Researcher: The binder covers a patch of helices and adjoining loops where aromatic side chains lie among acidic ones. The target is a colicin D immunity protein domain-containing protein from Aneurinibacillus, and the binder is a nanobody.

Target sequence: MNEEMKKLIQKYLNNEIDIESFSYDFPSLVYDWKHDDVPEEIVDAVGDISEACCNYEPNDDIRAEDEMYLNEKQVRKITEEKYNLILNLGKK

Starting nanobody: EVQLVESGGGLVQAGGSLRLSCAASGSIFRIYRMGWYRQAPGKQRVVVASISIFGGTYYSNSVKGRFTISRDNAKNTVYLQMNSLKPEDTAVYYCWLRDAYFRHYWGQGTQVTVSS

Predicted complex (target, then binder):
């Protein structure tokens, strides 16, 4: 992933930006991302984070109507796990 | 102003197929999810299927394996292929989308009627 994506993830995980800002910006970065030369495992992990952002729903009543929606804790957990995976893959 | 234009509803025999289409137009920044909800008479509106801007799909258990959702991001259009239709699929089907600001937009609804 590029430096802009890494910085945005770091800001979110460090509580410098909230879930609403993160889930607005991160999928847009991923949508425009050119990744022809990026290992598939990294692309998949970035995709999992961006899909979690797309499934985030802040309204509890709307979220309760649909099993597909995620709450903030779920998005944060996915983001932490996949970001750590990406960092470990980059050490190779 | 966002507009959703639905097409493809109608009357069909049980076991038959229909294909729904919905085109979104207007000033929309990135439609992160689009899909279909349905409402049978006297029931709450419930999700049928949805698809993210990246192609990730969700299907309700009642339609999984029978319905296929797809989207064309360039056209802001979502499609629902409905196969092996059953009388319990009878409902008004609503196109729906959610943008990057968590705003929800709804179509006018199209009737799907499945006769036995």
């Amino acid at each position: 992933m590029n430096e802009e994506m890494k910085k945005l993830i770091q800001k979110y995980l460090n509580n410098e930006i909230d879930i609403e800002s993160f889930s607005y910006d991160f999928p847009s970065l991923v949508y425009d991302w050119k990744h022809d030369d990026v290992p598939e495992e990294i692309v998949d992990a970035v995709g999992d984070i961006s899909e979690a952002c797309c499934n985030y729903e802040p309204n509890d009543d709307i979220r309760a109507e649909d099993e597909m929606y995620l709450n903030e804790k779920q998005v944060r957990k996915i983001t932490e796990e996949k970001y750590n995976l990406i960092l470990n893959l980059g050490k190779k | 102003e966002v507009q959703l234009v639905e097409s493809g509803g109608g009357l069909v025999q049980a076991g038959g197929s229909l294909r729904l289409s919905c085109a979104a137009s207007g000033s929309i920044f990135r439609i992160y999810r689009m899909g279909w909800y349905r409402q049978a008479p006297g029931k709450q509106r419930v999700v049928v299927a949805s698809i993210s801007i990246f192609g990730g799909t969700y299907y309700s258990n009642s339609v999984k394996g029978r319905f296929t959702i797809s989207r064309d991001n360039a056209k802001n259009t979502v499609y629902l292929q409905m196969n092996s239709l059953k009388p319990e699929d009878t409902a008004v089907y609503y196109c729906w989308l959610r943008d990057a600001y968590f705003r929800h937009y709804w179509g006018q609804g199209t009737q799907v009627t499945v006769s036995s």

How do they meet?

Modeller: All structures and outcomes here come from calculation rather than experiment. The nanobody's CDR1 loop lies over target Y24, P27 and C54, CDR2 reaches Y31, E51 and M68, and CDR3 covers E20, Y24 and Y56 through P58. Numbering is sequential along each chain, with no antibody scheme.

Researcher: With that design as the baseline, what does S52R do? Binder S52 hydrogen-bonds to target E51.

Modeller: It is predicted to destabilize the complex greatly, and no reliable pose emerges. Arginine could in principle pair with glutamate, but it is probably too long for this spot.

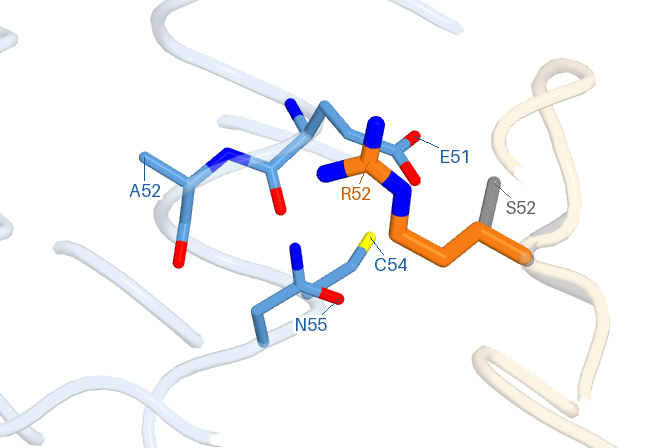
S52R overlaid on the earlier pose near target E51 and N55, with the old side chain gray, the new one orange and target residues blue. Here and below, any dashes link polar atoms that lie close in one sampled model; the text counts only contacts that most of the models share.

Researcher: What about I53L/R98Y? The isoleucine rests on target Y31, and the arginine hydrogen-bonds to the target backbone at C54 and Y56.

Modeller: That variant is far inferior by the score and cannot be placed with confidence. Tyrosine may fail to reproduce those backbone bonds, though the leucine could share the blame.

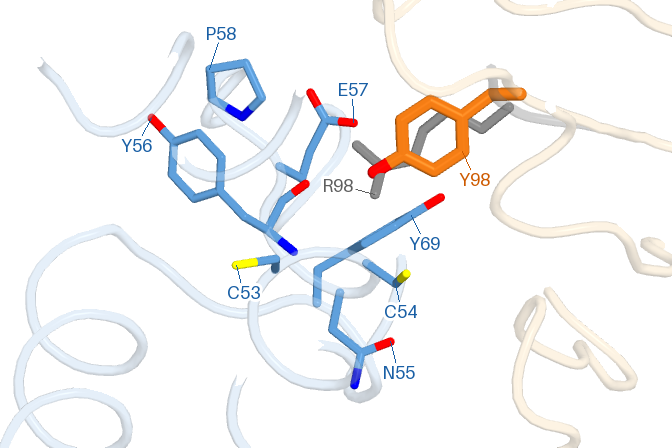
R98Y overlaid on the earlier pose, beside target C54, Y56 and Y69.

Researcher: And S50R/S52R? These binder serines touch target M68 and E51, respectively.

Modeller: The modelled interface deteriorates severely, leaving no dependable pose. Two long side chains plausibly crowd a place where the chains approach closely.

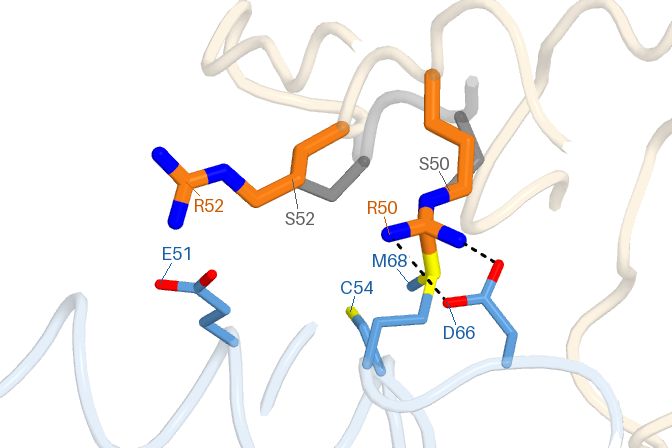
S50R/S52R with target E51, C54, D66 and M68.

Researcher: S52G/F102Y changes the serine bonded to target E51 and the ring lying against target E20, Y56 and P58. How does it fare?

Modeller: It is about level by the score, so the baseline stays. The tyrosine keeps the ring's contacts and adds a hydrogen bond to target S23, while the glycine hardly reaches E51. A gain and a loss may cancel.

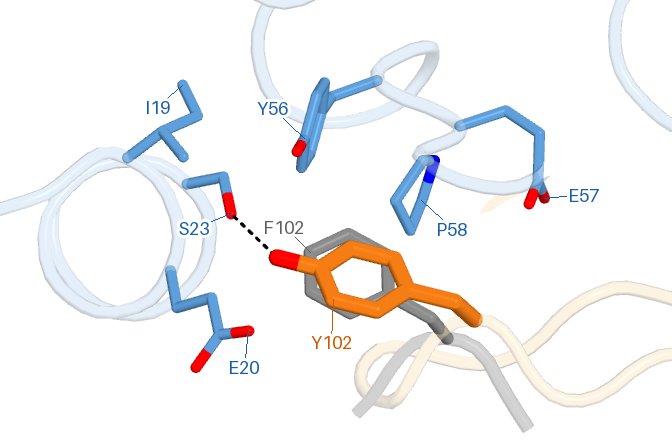
F102Y among target E20, S23, Y56 and P58.

Researcher: G56F/F102G replaces that same ring and a glycine that grazes target E51. What follows?

Modeller: Strong destabilization of the complex is predicted, with no trustworthy arrangement. Stripping the CDR3 ring probably costs packing, and bulk at binder position 56 might also interfere.

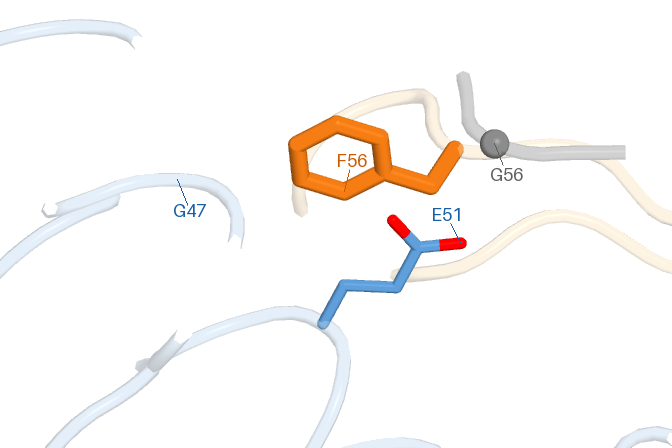
G56F beside target G47 and E51.

Researcher: Suppose those two residues, facing target E51 and the E20, Y56 and P58 patch, get G56P/F102W instead?

Modeller: The modelled interface holds roughly steady, and neither replacement is kept. Proline leans on target E51, and tryptophan covers the patch and bonds to the backbone of Y56. Some packing on target D66 and M68 disappears, perhaps offsetting this.

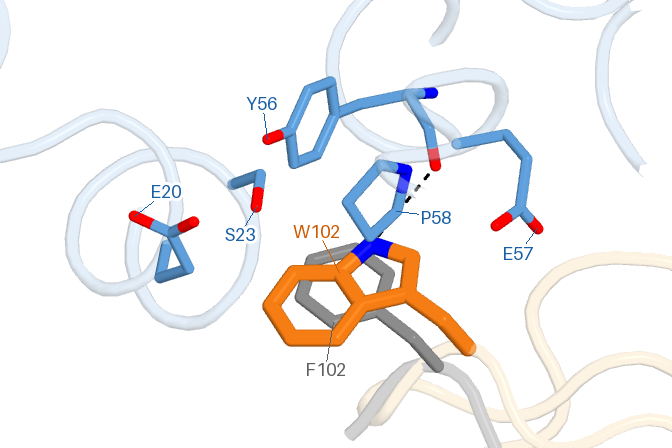
F102W with target E20, Y56 and P58.

Researcher: What of I53M/F102Y? The isoleucine contacts target Y31, and the phenylalanine sits on that same patch.

Modeller: The modelled interface improves greatly, and this becomes the baseline. Methionine spans target Y31 and C54, and the tyrosine bonds to S23. Binder R30 and Y32 also gain hydrogen bonds to the target backbone. A flexible chain and an added hydroxyl may both refine the fit, but neither is tested alone.

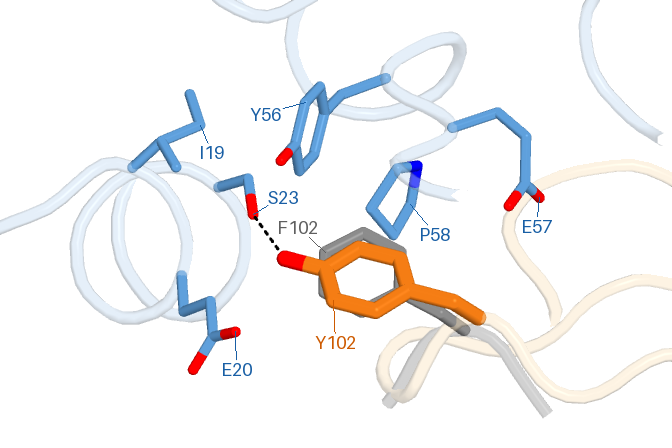
F102Y near target I19, E20, S23, Y56 and P58.

Researcher: Now Y32M/G56L. Binder Y32 bonds to the backbone of target S23 and Y24 and lies on P27 and C54, while the glycine's backbone bonds to E51.

Modeller: By the score it is far inferior, and its placement is uncertain. Methionine lacks both ring and hydroxyl, a likely cost, although the leucine's effect cannot be separated out.

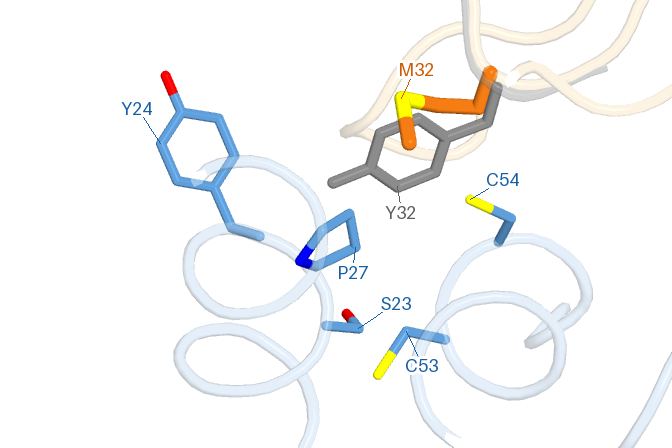
Y32M overlaid on the earlier pose, with target S23, Y24, P27 and C54.

Researcher: How about R98K/Y101R? The arginine bonds to the backbone of target C54 and Y56, pairs with E57 and touches Y69. The tyrosine lies against target Y24 and hydrogen-bonds to it.

Modeller: This pair is predicted to stabilize the complex and is carried forward. Lysine retains the backbone bonds and the Y69 contact, the new arginine rests on Y24, and binder W96 gains contact with target M68. Extra positive charge may suit this acidic surface, but the contacts alone do not explain the gain.

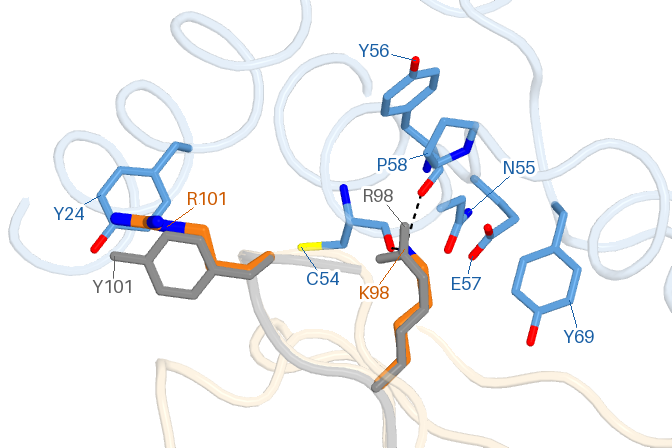
R98K/Y101R with target Y24, C54, Y56 and Y69.

Researcher: Binder R30 hydrogen-bonds to target S28 and the backbone of Y24. What happens with R30M?

Modeller: It is superior by the score and joins the baseline. Methionine settles against target S28 and Y31. Nonpolar packing here seems to be worth more than hydrogen bonds that must compete with water.

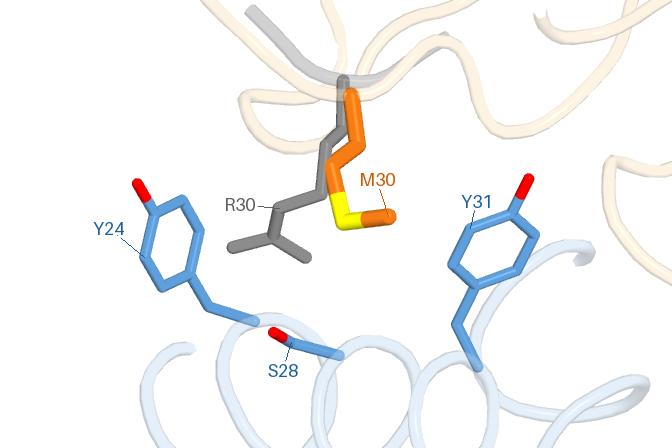
R30M beside target Y24, S28 and Y31.

Researcher: Consider F54P/Y102K. The phenylalanine nestles among target P27, V30, Y31, S50 and C54. The tyrosine covers target E20, Y56 and P58 and bonds to S23.

Modeller: The modelled interface deteriorates sharply. Proline reaches only target S50 and C54, and lysine keeps the S23 bond but leaves E20. Losing two broad aromatic surfaces is the likely cause.

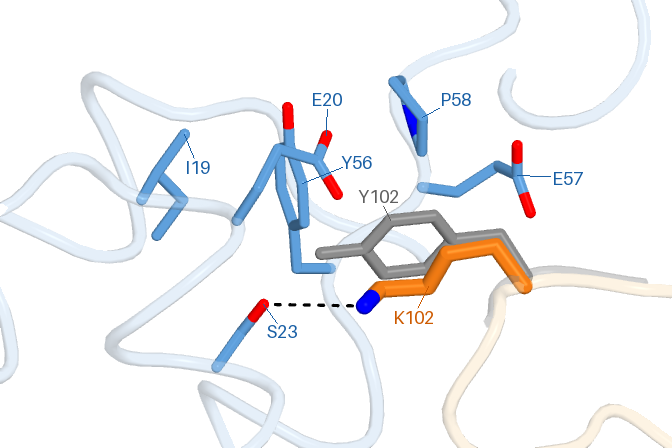
Y102K among target E20, S23, Y56 and P58.

Researcher: And Y58K/R101E? Binder Y58 bonds to target E67 and lies across E67 and M68, while binder R101 touches target Y24.

Modeller: It is inferior by the score. Lysine trades those contacts for a salt bridge with target D66, which loses its contacts with binder Y37 and V47. The glutamate still touches Y24, but may be unwelcome near the target's acids.

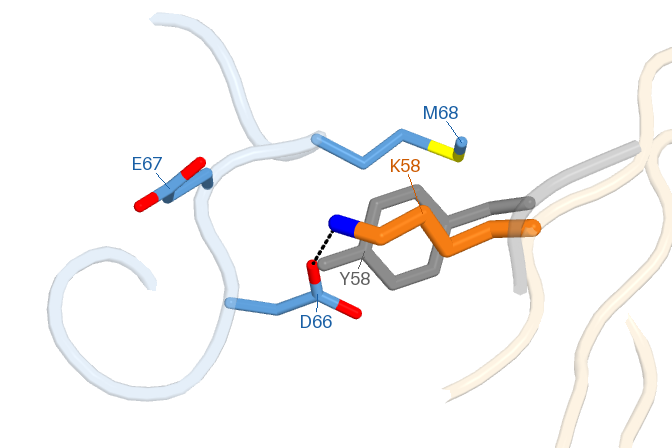
Y58K with target D66, E67 and M68.

Researcher: What does Y32F do to the residue that bonds to the backbone of target S23 and Y24?

Modeller: That replacement is predicted to destabilize the complex. The ring still sits on target P27 and C54, but the backbone bonds vanish. Since only the hydroxyl is removed, its bonds very likely matter.

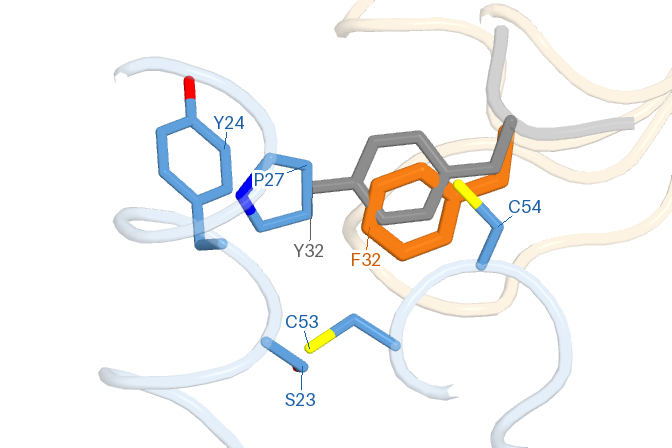
Y32F near target S23, Y24, P27 and C54.

Researcher: In F29Y/R33M, the phenylalanine touches target Y24, and the arginine has a salt bridge to target E51 and a hydrogen bond to N55. What is the result?

Modeller: The modelled interface improves, giving a new baseline. Tyrosine stays on Y24, and methionine fits against target C54, N55 and M68. Binder V47 and S50 also meet M68, and the backbone of binder G56 bonds to E51. Closer packing may outweigh the lost salt bridge, though the credit belongs to the pair.

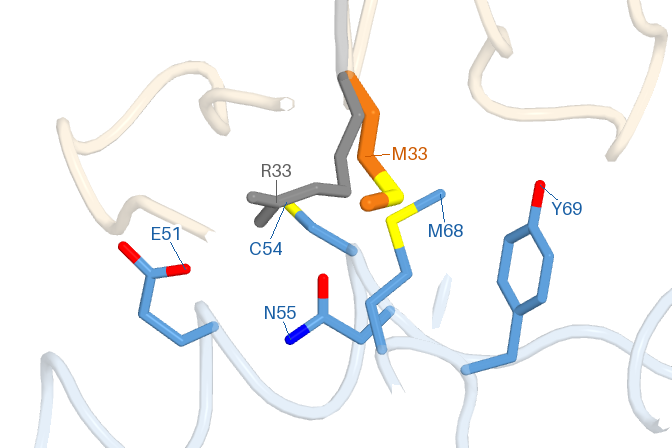
R33M with target E51, C54, N55 and M68.

Researcher: What about Y102I, at the tyrosine on target E20, S23, Y56 and P58?

Modeller: By the score, it is inferior. Isoleucine holds on to Y56 and P58 but loses E20 and the S23 bond, suggesting that hydrophobicity alone falls short here.

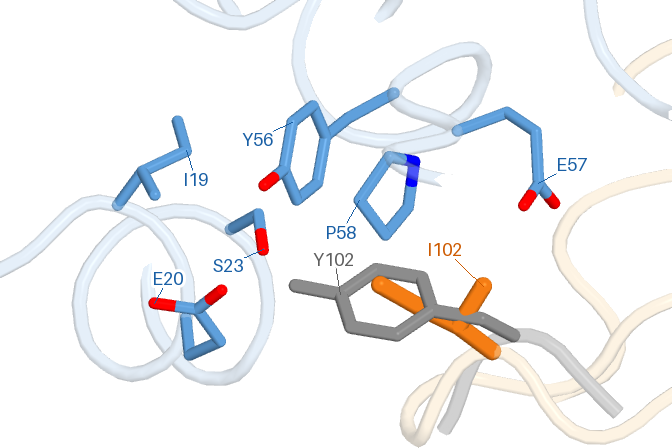
Y102I beside target E20, S23, Y56 and P58.

Researcher: Y58R/Y102R replaces that tyrosine and the one lying on target E67 and M68. How does it compare?

Modeller: It is predicted to destabilize the complex markedly, despite new salt bridges from binder R58 to target D66 and E67, and from binder R102 to target E20. Meanwhile binder Y37 loses its hold on D66. Such charge pairs may not repay the cost of shedding water and giving up the rings.

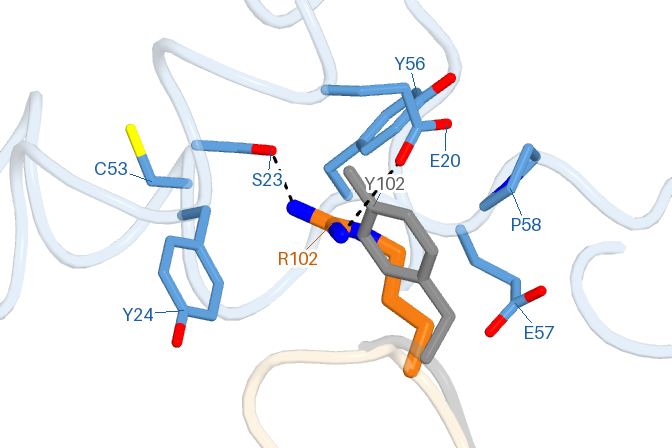
Y102R with target E20, S23, Y56 and P58.

Researcher: And S52A/Y102R, where the serine bonds to target E51 and the tyrosine to target S23?

Modeller: The modelled interface deteriorates drastically, with no credible pose to inspect. Alanine cannot make the serine's bond, but the arginine also appears in the previous poor variant, so either could be responsible.

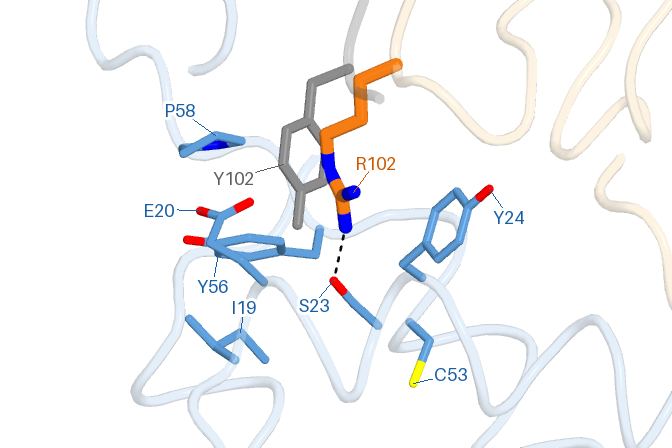
Y102R near target I19, E20, S23, Y24 and Y56.

Researcher: Take F54L/R101Y. The phenylalanine contacts target P27, V30, Y31, S50 and C54. The arginine rests on target Y24 and, in this baseline, pairs with E20.

Modeller: That variant is far inferior by the score. Leucine touches only Y31, and tyrosine keeps Y24 without the salt bridge. Leucine probably underfills the ring's space, and the lost charge may add to the cost.

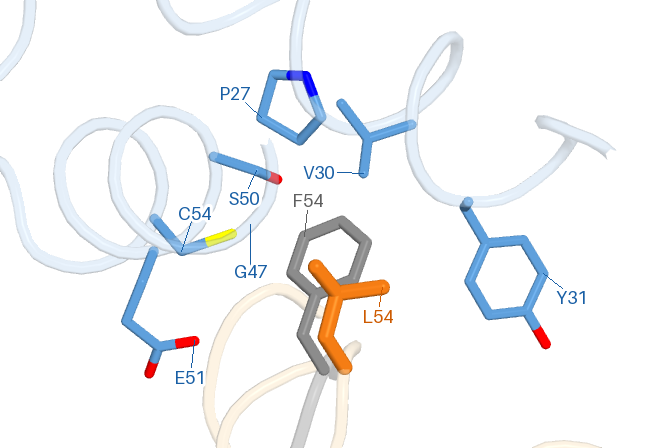
F54L among target P27, V30, Y31, S50 and C54.

Researcher: What does Y29F/G56V give? The tyrosine lies on target Y24, and the glycine's backbone bonds to target E51.

Modeller: Predicted stability is about unchanged, so the baseline stands. Phenylalanine keeps the Y24 contact, valine packs against E51 in place of the bond, and binder N73 gains a hydrogen bond to target Y31. Both positions appear to tolerate these replacements.

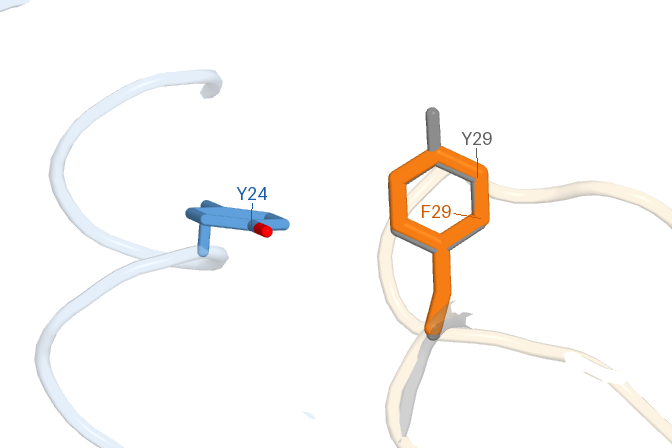
Y29F beside target Y24.

Researcher: Which design is best overall?

Modeller: The one carrying F29Y/R30M/R33M/I53M/R98K/Y101R/F102Y. It is far superior to the start by the score, and its interface is predicted with confidence.

Final nanobody: EVQLVESGGGLVQAGGSLRLSCAASGSIYMIYMMGWYRQAPGKQRVVVASISMFGGTYYSNSVKGRFTISRDNAKNTVYLQMNSLKPEDTAVYYCWLKDARYRHYWGQGTQVTVSS

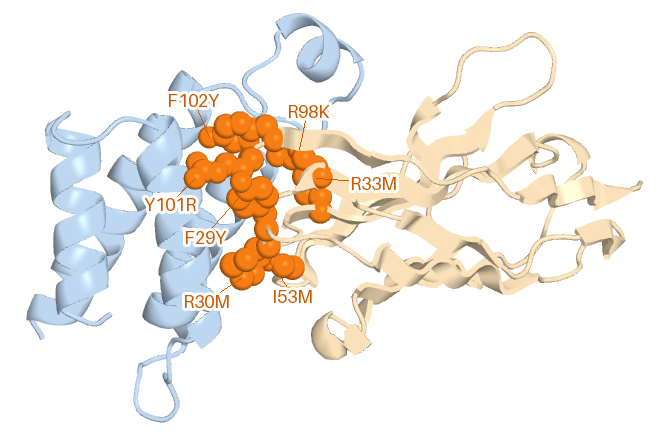
The whole final complex, with the target pale blue, the binder pale orange and side chains that differ from the start as orange spheres.

Researcher: So what does this target want from a binder?

Modeller: The predictions favor aromatic anchors on the binder: Y32 with its hydroxyl on the backbone of target S23 and Y24, F54 among target P27, V30, Y31 and C54, and Y102 across target E20, Y56 and P58 with a bond to S23. Binder Y58, on target E67 and M68, also seems worth keeping.

Around these they favor methionines at binder positions 30, 33 and 53, with the clearest evidence at 30, and a small serine at 52 facing target E51. Lysine at 98 supplies bonds to the target backbone, and arginine at 101 lies by target Y24 and E20.

They disfavor arginine at binder position 52, removal of the anchoring rings and, less certainly, an acid at 101 or phenylalanine or leucine at 56. Although this surface is acidic, variants that trade the tyrosines at 58 or 102 for positive charges are predicted to destabilize the complex.